Engineer: The target is an NADPH-dependent FMN reductase-like domain-containing protein, with this sequence: MIKIEIIFVNASQNKSGNTSRMGEKYLQGKAYEQMNLVDYKIYQLNQNYSDDQFEQAFSQLNKADWIVLGTPVYWHDMSAYLKTLLERLSQDSHFDDLSGKRISVLIQGSDPSDTIKPVTNIIKRFANSARMEFVDAMEDF

The starting binder is this nanobody: QLQLVESGGGLVQAGGSMRLSCAASRNFKNYAMGWHRQAPGKQRELVAKIFGKRITYADSVKGRFTISRDNTKNTVYLQMNSLKVEDTAVYYCAAVDINGVEVYWGQGTQVTVSS

Predicted complex (target, then binder):
């Protein structure tokens, strides 16, 4: 049966916090899966440990037609969870498998004004490199 | 309500080619569009899907079938090459809205591949 596969990637330390609620609002009325990065052991580049779960996370991401990234503002930037994921994706041998997918970014924080543009620009650059379609960026405060 | 009308089906010899068309009653920018087929006594199966720039094929047709679209004509195409007898089926155009769970179906067009 034809359907549109949507995944919300929650890059907050809190699986059911404000970032998750922002995802619910943005995707209101749509069926989606949620991936909580805090549940995955995704090591940094060149940290080769046997319990790394990047391939498991990538397999789930690769099923989606539309990836919605949700990040809180941590220290004036996206969370380290999200940043680590982006770095691992960009060097993965299957990076080109992301081609044609849609991507959105939701930036959650009480005063995210100095973070929105830099994070949005990073996601736009990532999307362009992966040949993805950048849909939009959304803030919540 | 989105309406879908298929055309282009018929009889073709094995090894041949055929192009199916699906005209939509309005713009389908926010829809995933696709083709399903149902052979006699079989379940309807997804053959190809297009959503934005993302294209997905069933394993049984990869390399032989190509889905495409023309947004200015509100039309989706299925180019079928290297046809096999097992490709014989009724082919249905299908659409699903980005917001929805409802699938819109065309009436179907018969494709018959003779040996």
């Amino acid at each position: 049966m034809i359907k549109i596969e949507i995944i919300f990637v929650n890059a907050s330390q809190n699986k059911s916090g404000n970032t998750s609620r922002m995802g619910e609002k943005y995707l209101q009325g749509k069926a989606y899966e949620q991936m909580n990065l805090v549940d995955y052991k995704i090591y940094q580049l060149n940290q080769n440990y046997s319990d790394d779960q990047f391939e498991q996370a990538f397999s789930q991401l690769n099923k989606a037609d539309w990836i919605v990234l949700g990040t809180p503002v941590y220290w004036h930037d996206m969370s380290a969870y999200l940043k680590t994921l982006l770095e691992r994706l960009s060097q993965d041998s299957h990076f080109d498998d992301l081609s044609g997918k849609r991507i959105s970014v939701l930036i959650q924080g009480s005063d995210p004004s100095d973070t929105i543009k830099p994070v949005t620009n990073i996601i736009k650059r990532f999307a362009n490199s992966a040949r993805m379609e950048f849909v939009d960026a959304m803030e919540d405060f | 309500q989105l309406q879908l009308v298929e055309s282009g089906g018929g009889l073709v010899q094995a090894g041949g080619s055929m192009r199916l068309s699906c005209a939509a009653s309005r713009n389908f920018k926010n829809y995933a569009m696709g083709w399903h087929r149902q052979a006699p006594g079989k379940q309807r199966e997804l053959v190809a899907k297009i959503f934005g720039k993302r294209i997905t094929y069933a394993d049984s047709v990869k390399g032989r079938f190509t889905i495409s679209r023309d947004n200015t004509k509100n039309t989706v195409y299925l180019q079928m090459n290297s046809l096999k007898v097992e490709d014989t089926a009724v082919y249905y155009c299908a659409a699903v809205d980005i917001n929805g769970v409802e699938v819109y179906w065309g009436q179907g067009t018969q494709v018959t591949v003779s040996s």

Analyst: All structures and outcomes here are computed predictions, and none is a measurement.

Engineer: Numbering sequentially along each chain, what is the expected outcome of changing the binder's D to W at position 97 and N to Y at position 99?

Analyst: Binding is likely much impaired relative to the start. In CDR3, D97 only grazes the target's I4, while N99 hydrogen-bonds to the target's K30. The variant cannot be placed reliably on the target. Added bulk or loss of that bond could be responsible, but the two replacements cannot be judged separately.

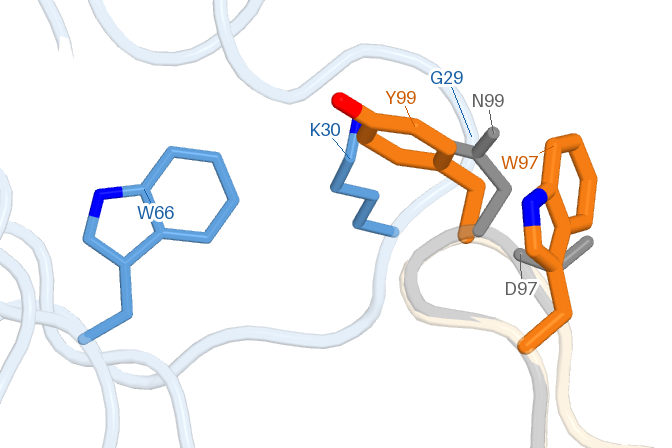
N to Y at position 99 and D to W at position 97 are overlaid on the earlier pose, with old side chains gray, new ones orange, and target G29, K30 and W66 blue. The close-ups each come from a single predicted structure, whose polar contacts are dashed; some don't hold up in repeat predictions, and the text doesn't count them.

Engineer: Would F to Y at position 51, with V to A at position 96, disrupt binding?

Analyst: No, predicted binding looks undisturbed, though the starting design stays. In CDR2, Y51 keeps the phenylalanine's packing against target I4, D65 and R102 and adds a hydrogen bond to R102. In CDR3, A96 still meets target I2 but loses K3. Both may be neutral, or a gain may offset a loss.

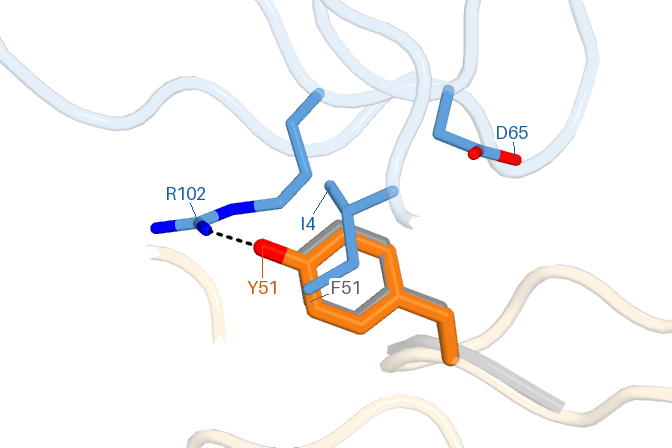
F to Y at position 51 is shown with target I4, D65 and R102.

Engineer: True or false: with F to Y at position 51 and G to W at position 52, the nanobody no longer binds as well.

Analyst: True, it is predicted to bind less well. G52 lies just within reach of the target's R102, and the variant has no dependable pose. Since Y51 is tolerated in the previous pairing, suspicion falls on the tryptophan, which may crowd the loop or restrict its backbone.

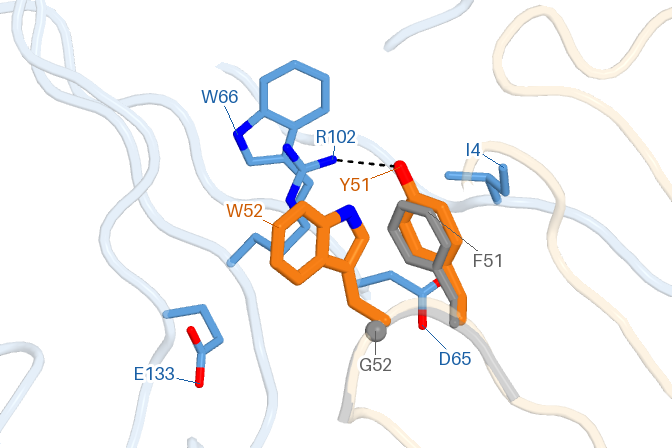
F to Y at position 51 and G to W at position 52 appear with target I4, D65, W66 and R102.

Engineer: What do A to G at position 32 and F to A at position 51 do to binding?

Analyst: They greatly weaken it in the prediction. A32, in CDR1, rests against target I2 and I4, and F51 also covers I4. Trimming both plausibly removes too much hydrophobic surface, although no reliable complex emerges to show it.

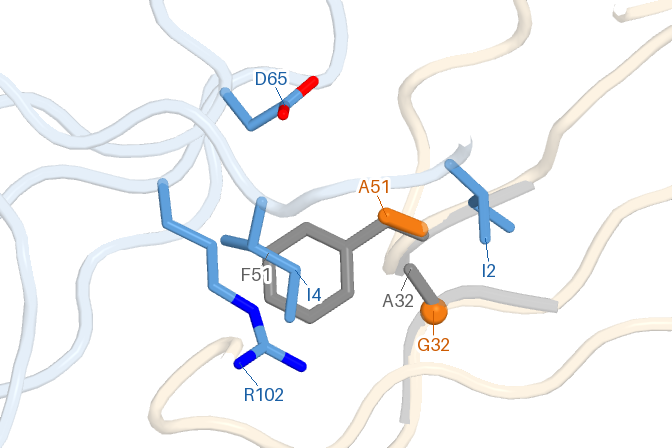
F to A at position 51 and A to G at position 32 are overlaid on the earlier pose beside target I2, I4, D65 and R102.

Engineer: Is binding better after K to Y at position 49, or not?

Analyst: It is predicted to be far worse. This CDR2 lysine lies against target I2, hydrogen-bonds to the backbone of K3 and forms a salt bridge with D65. With tyrosine, the binder's placement is uncertain. A rigid, neutral ring probably cannot do the jobs of a flexible chain with a positive tip.

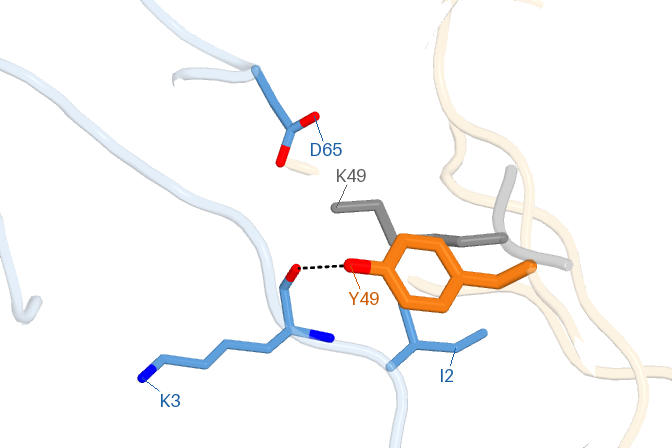
K to Y at position 49 is shown with target I2, K3 and D65.

Engineer: True or false: G to V at position 34 with V to F at position 96 would favor binding.

Analyst: False; the pair is expected to disfavor it strongly. G34 in CDR1 brushes target I2, and V96 already fits against I2 and K3. No convincing pose remains, perhaps because one or both larger side chains fill the space that I2 needs.

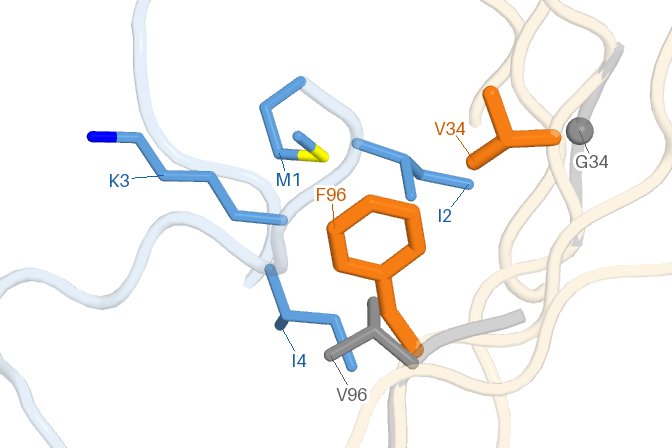
V to F at position 96 and G to V at position 34 are overlaid on the earlier pose beside target M1, I2, K3 and I4.

Engineer: What should we expect from I to V at position 98?

Analyst: Binding is likely comparable, so the starting design stays. I98 in CDR3 contacts target I4, K30 and W66. Valine loses K30 but keeps the other two, suggesting that the hydrophobic partners matter most here.

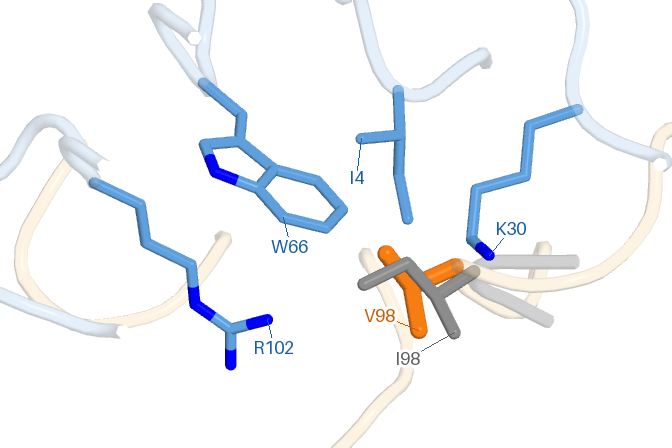
I to V at position 98 appears with target I4, K30, W66 and R102.

Engineer: Would R to N at position 54 disrupt binding?

Analyst: No, it enhances predicted binding and gives the best design so far. R54 in CDR2 forms a salt bridge with target D65 but sits near the positive K101. Asparagine hydrogen-bonds to D65, makes a backbone-to-backbone hydrogen bond with target G100, and nestles against G100 and K101. The binder's K53 also gains contact with G100. Less repulsion and a closer fit seem to outweigh the lost salt bridge.

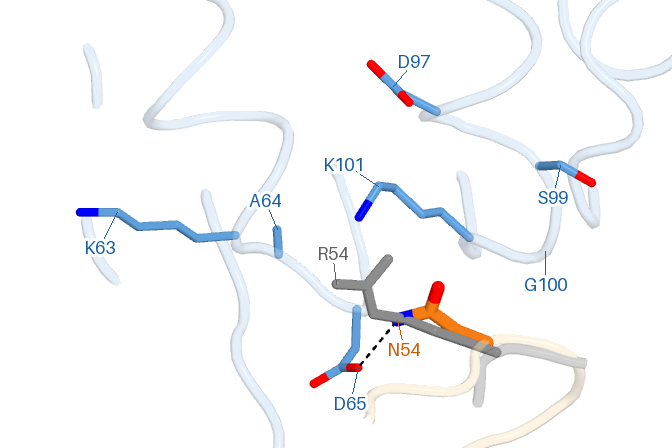
R to N at position 54 is shown with target residues including D65, G100 and K101.

Engineer: True or false: adding F to W at position 51 and N to L at position 54 leaves that design binding less well.

Analyst: True, modelled binding is far poorer, with no trustworthy pose. Leucine lacks the amide that bonds to target D65, and tryptophan may be too large for the space by target I4 and R102. Either could be responsible.

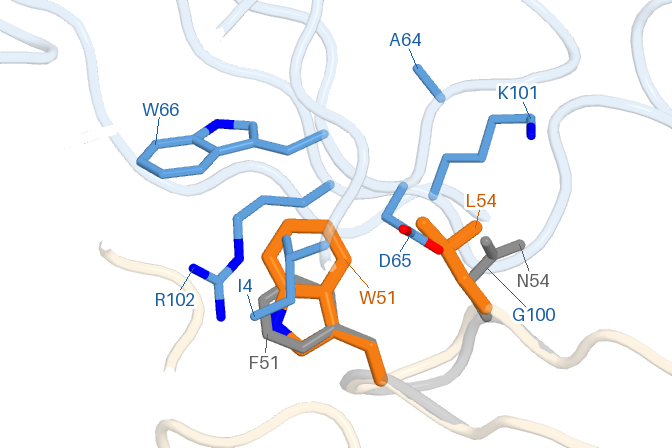
N to L at position 54 and F to W at position 51 are overlaid on the earlier pose near target I4, D65, G100, K101 and R102.

Engineer: What does A to Y at position 94 do?

Analyst: It sharply weakens predicted binding. A94, at the base of CDR3, only skims target I2, and the variant has no reliable placement. Light contact evidently need not mean there is room for a ring.

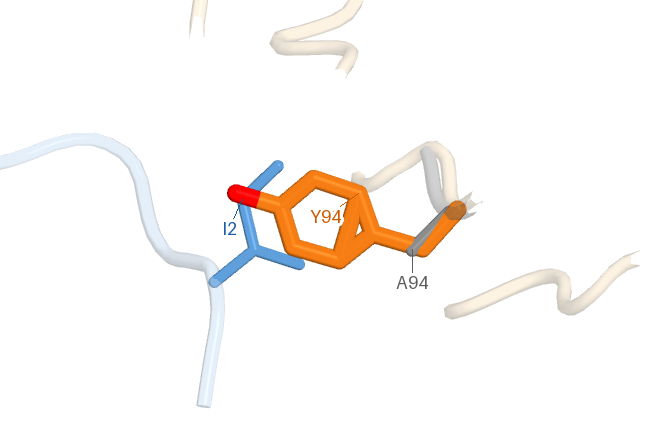
A to Y at position 94 is overlaid on the earlier pose beside target I2.

Engineer: Is binding better after Y to T at position 31, or not?

Analyst: Better, yes, by prediction, and T31 joins N54 in the best design so far. Y31 in CDR1 grazes target I4, while threonine makes no lasting contact. However, the neighboring binder residue N30 gains a hydrogen bond to target R102, so the benefit may come indirectly, from letting the loop settle differently.

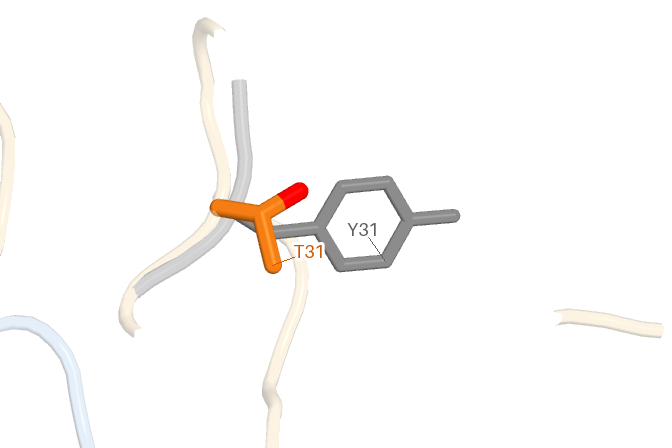
Y to T at position 31 is shown with no target residue close enough to draw.

Engineer: True or false: relative to the best design so far, N to H at position 99 would favor binding.

Analyst: False; computed binding falls steeply. Histidine hardly reaches target K30, and the asparagine's hydrogen bond is gone. Elsewhere, binder K29 gains a backbone hydrogen bond to target R102, while binder N54 loses its packing against target K101. The compact amide seems to suit K30 better than a ring.

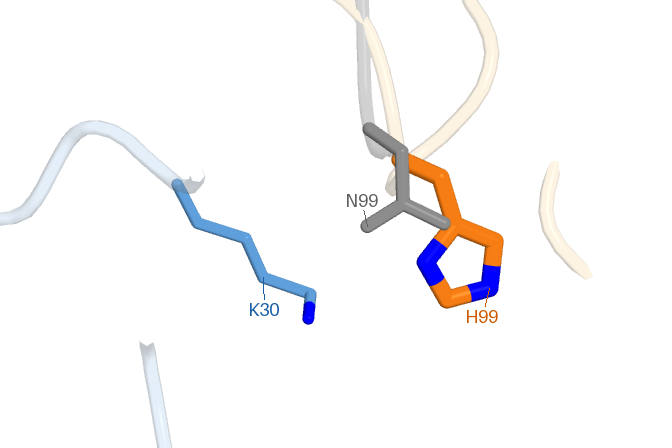
N to H at position 99 appears with target K30.

Engineer: What is the expected outcome of N to D at position 30 with I to T at position 55?

Analyst: Binding is likely improved, and both are carried forward. D30 turns the hydrogen bond with target R102 into a salt bridge, while position 55 has no steady contact before or after. Binder L46 and N99 also gain packing against target I2 and K30, respectively. Charge pairing is the more evident explanation, but neither replacement is tested alone.

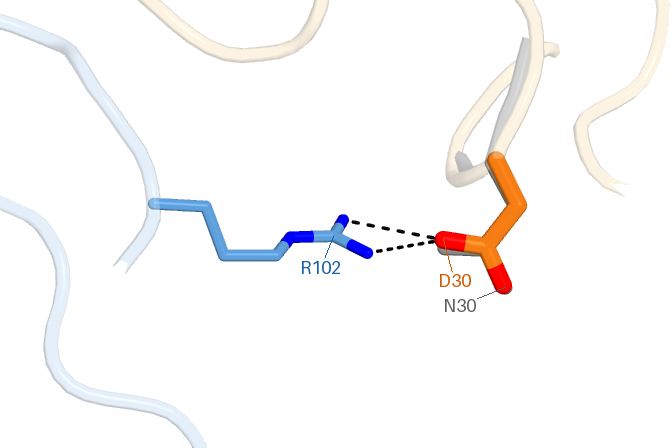
N to D at position 30 is shown with target R102.

Engineer: Would N to R at position 54 disrupt binding now?

Analyst: Yes, predicted binding is weaker, so N54 stays. Arginine restores the salt bridge to target D65, bonds to the backbone of target N62 and still contacts G100 and K101. But its charge again sits near K101, and binder K53 loses G100. This supports the inference that a positive side chain has a cost here.

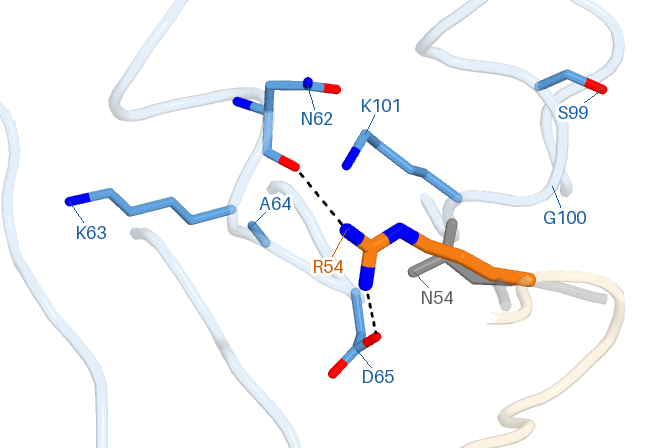
N to R at position 54 appears with target residues including N62, D65, G100 and K101.

Engineer: True or false: with F to A at position 51 alone, the nanobody no longer binds as well.

Analyst: True, and the predicted loss is large. Alanine keeps contact with target D65 but loses I4 and R102. Binder N99 also loses both its hydrogen bond and its packing with target K30, suggesting that the ring helps seat the wider interface.

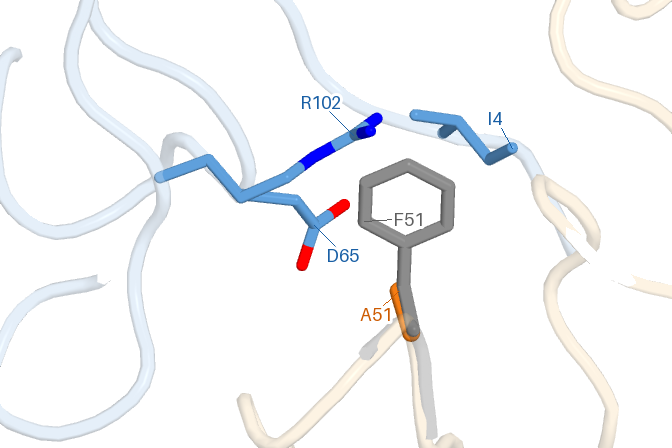
F to A at position 51 is shown with target I4, D65 and R102.

Engineer: What does N to E at position 54 do to binding?

Analyst: It is expected to weaken it severely, and no dependable pose emerges. Asparagine's bonding partner, target D65, would probably repel glutamate. With target K101 also nearby, either charge appears to meet an unfavorable neighbor.

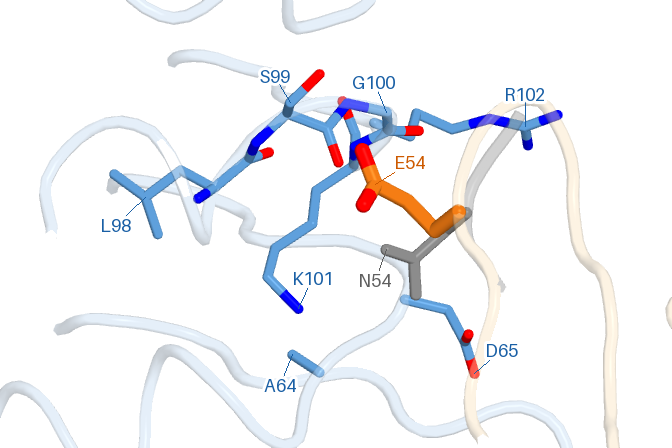
N to E at position 54 is overlaid on the earlier pose near target D65, G100, K101 and R102.

Engineer: Which design is best overall?

Analyst: The one carrying D30, T31, N54 and T55, which has a confidently modelled interface and is predicted to bind far better than the start: QLQLVESGGGLVQAGGSMRLSCAASRNFKDTAMGWHRQAPGKQRELVAKIFGKNTTYADSVKGRFTISRDNTKNTVYLQMNSLKVEDTAVYYCAAVDINGVEVYWGQGTQVTVSS

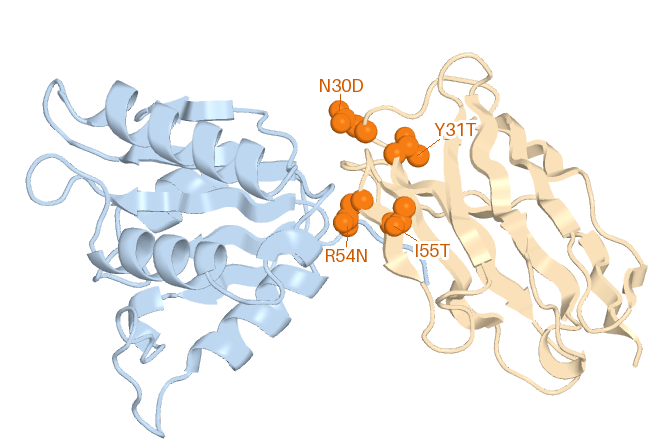
The final complex shows the target in pale blue and the binder in pale orange, with side chains that differ from the start as orange spheres.

Engineer: What does this target want from a binder?

Analyst: The predictions favor a snug, largely hydrophobic fit around the target's M1, I2 and I4, supplied by binder A32, V96, I98 and V103 and framework H36, L46 and W105. Binder H36 and K49 also hydrogen-bond to that segment's backbone. Position 51 calls for an aromatic ring about phenylalanine's size, while 98 accepts isoleucine or valine.

Around that core, they favor lysine at 49 for target D65, a compact neutral amide at 54 between target D65 and K101, and asparagine at 99 for target K30. Threonine is preferred to tyrosine at 31, and aspartate at 30, facing target R102, is favored together with T55. They argue against bulk at 94, either charge at 54, and losing K49, N99 or the ring at 51. Paired replacements also suggest caution about enlarging 34, 52, 96 or 97.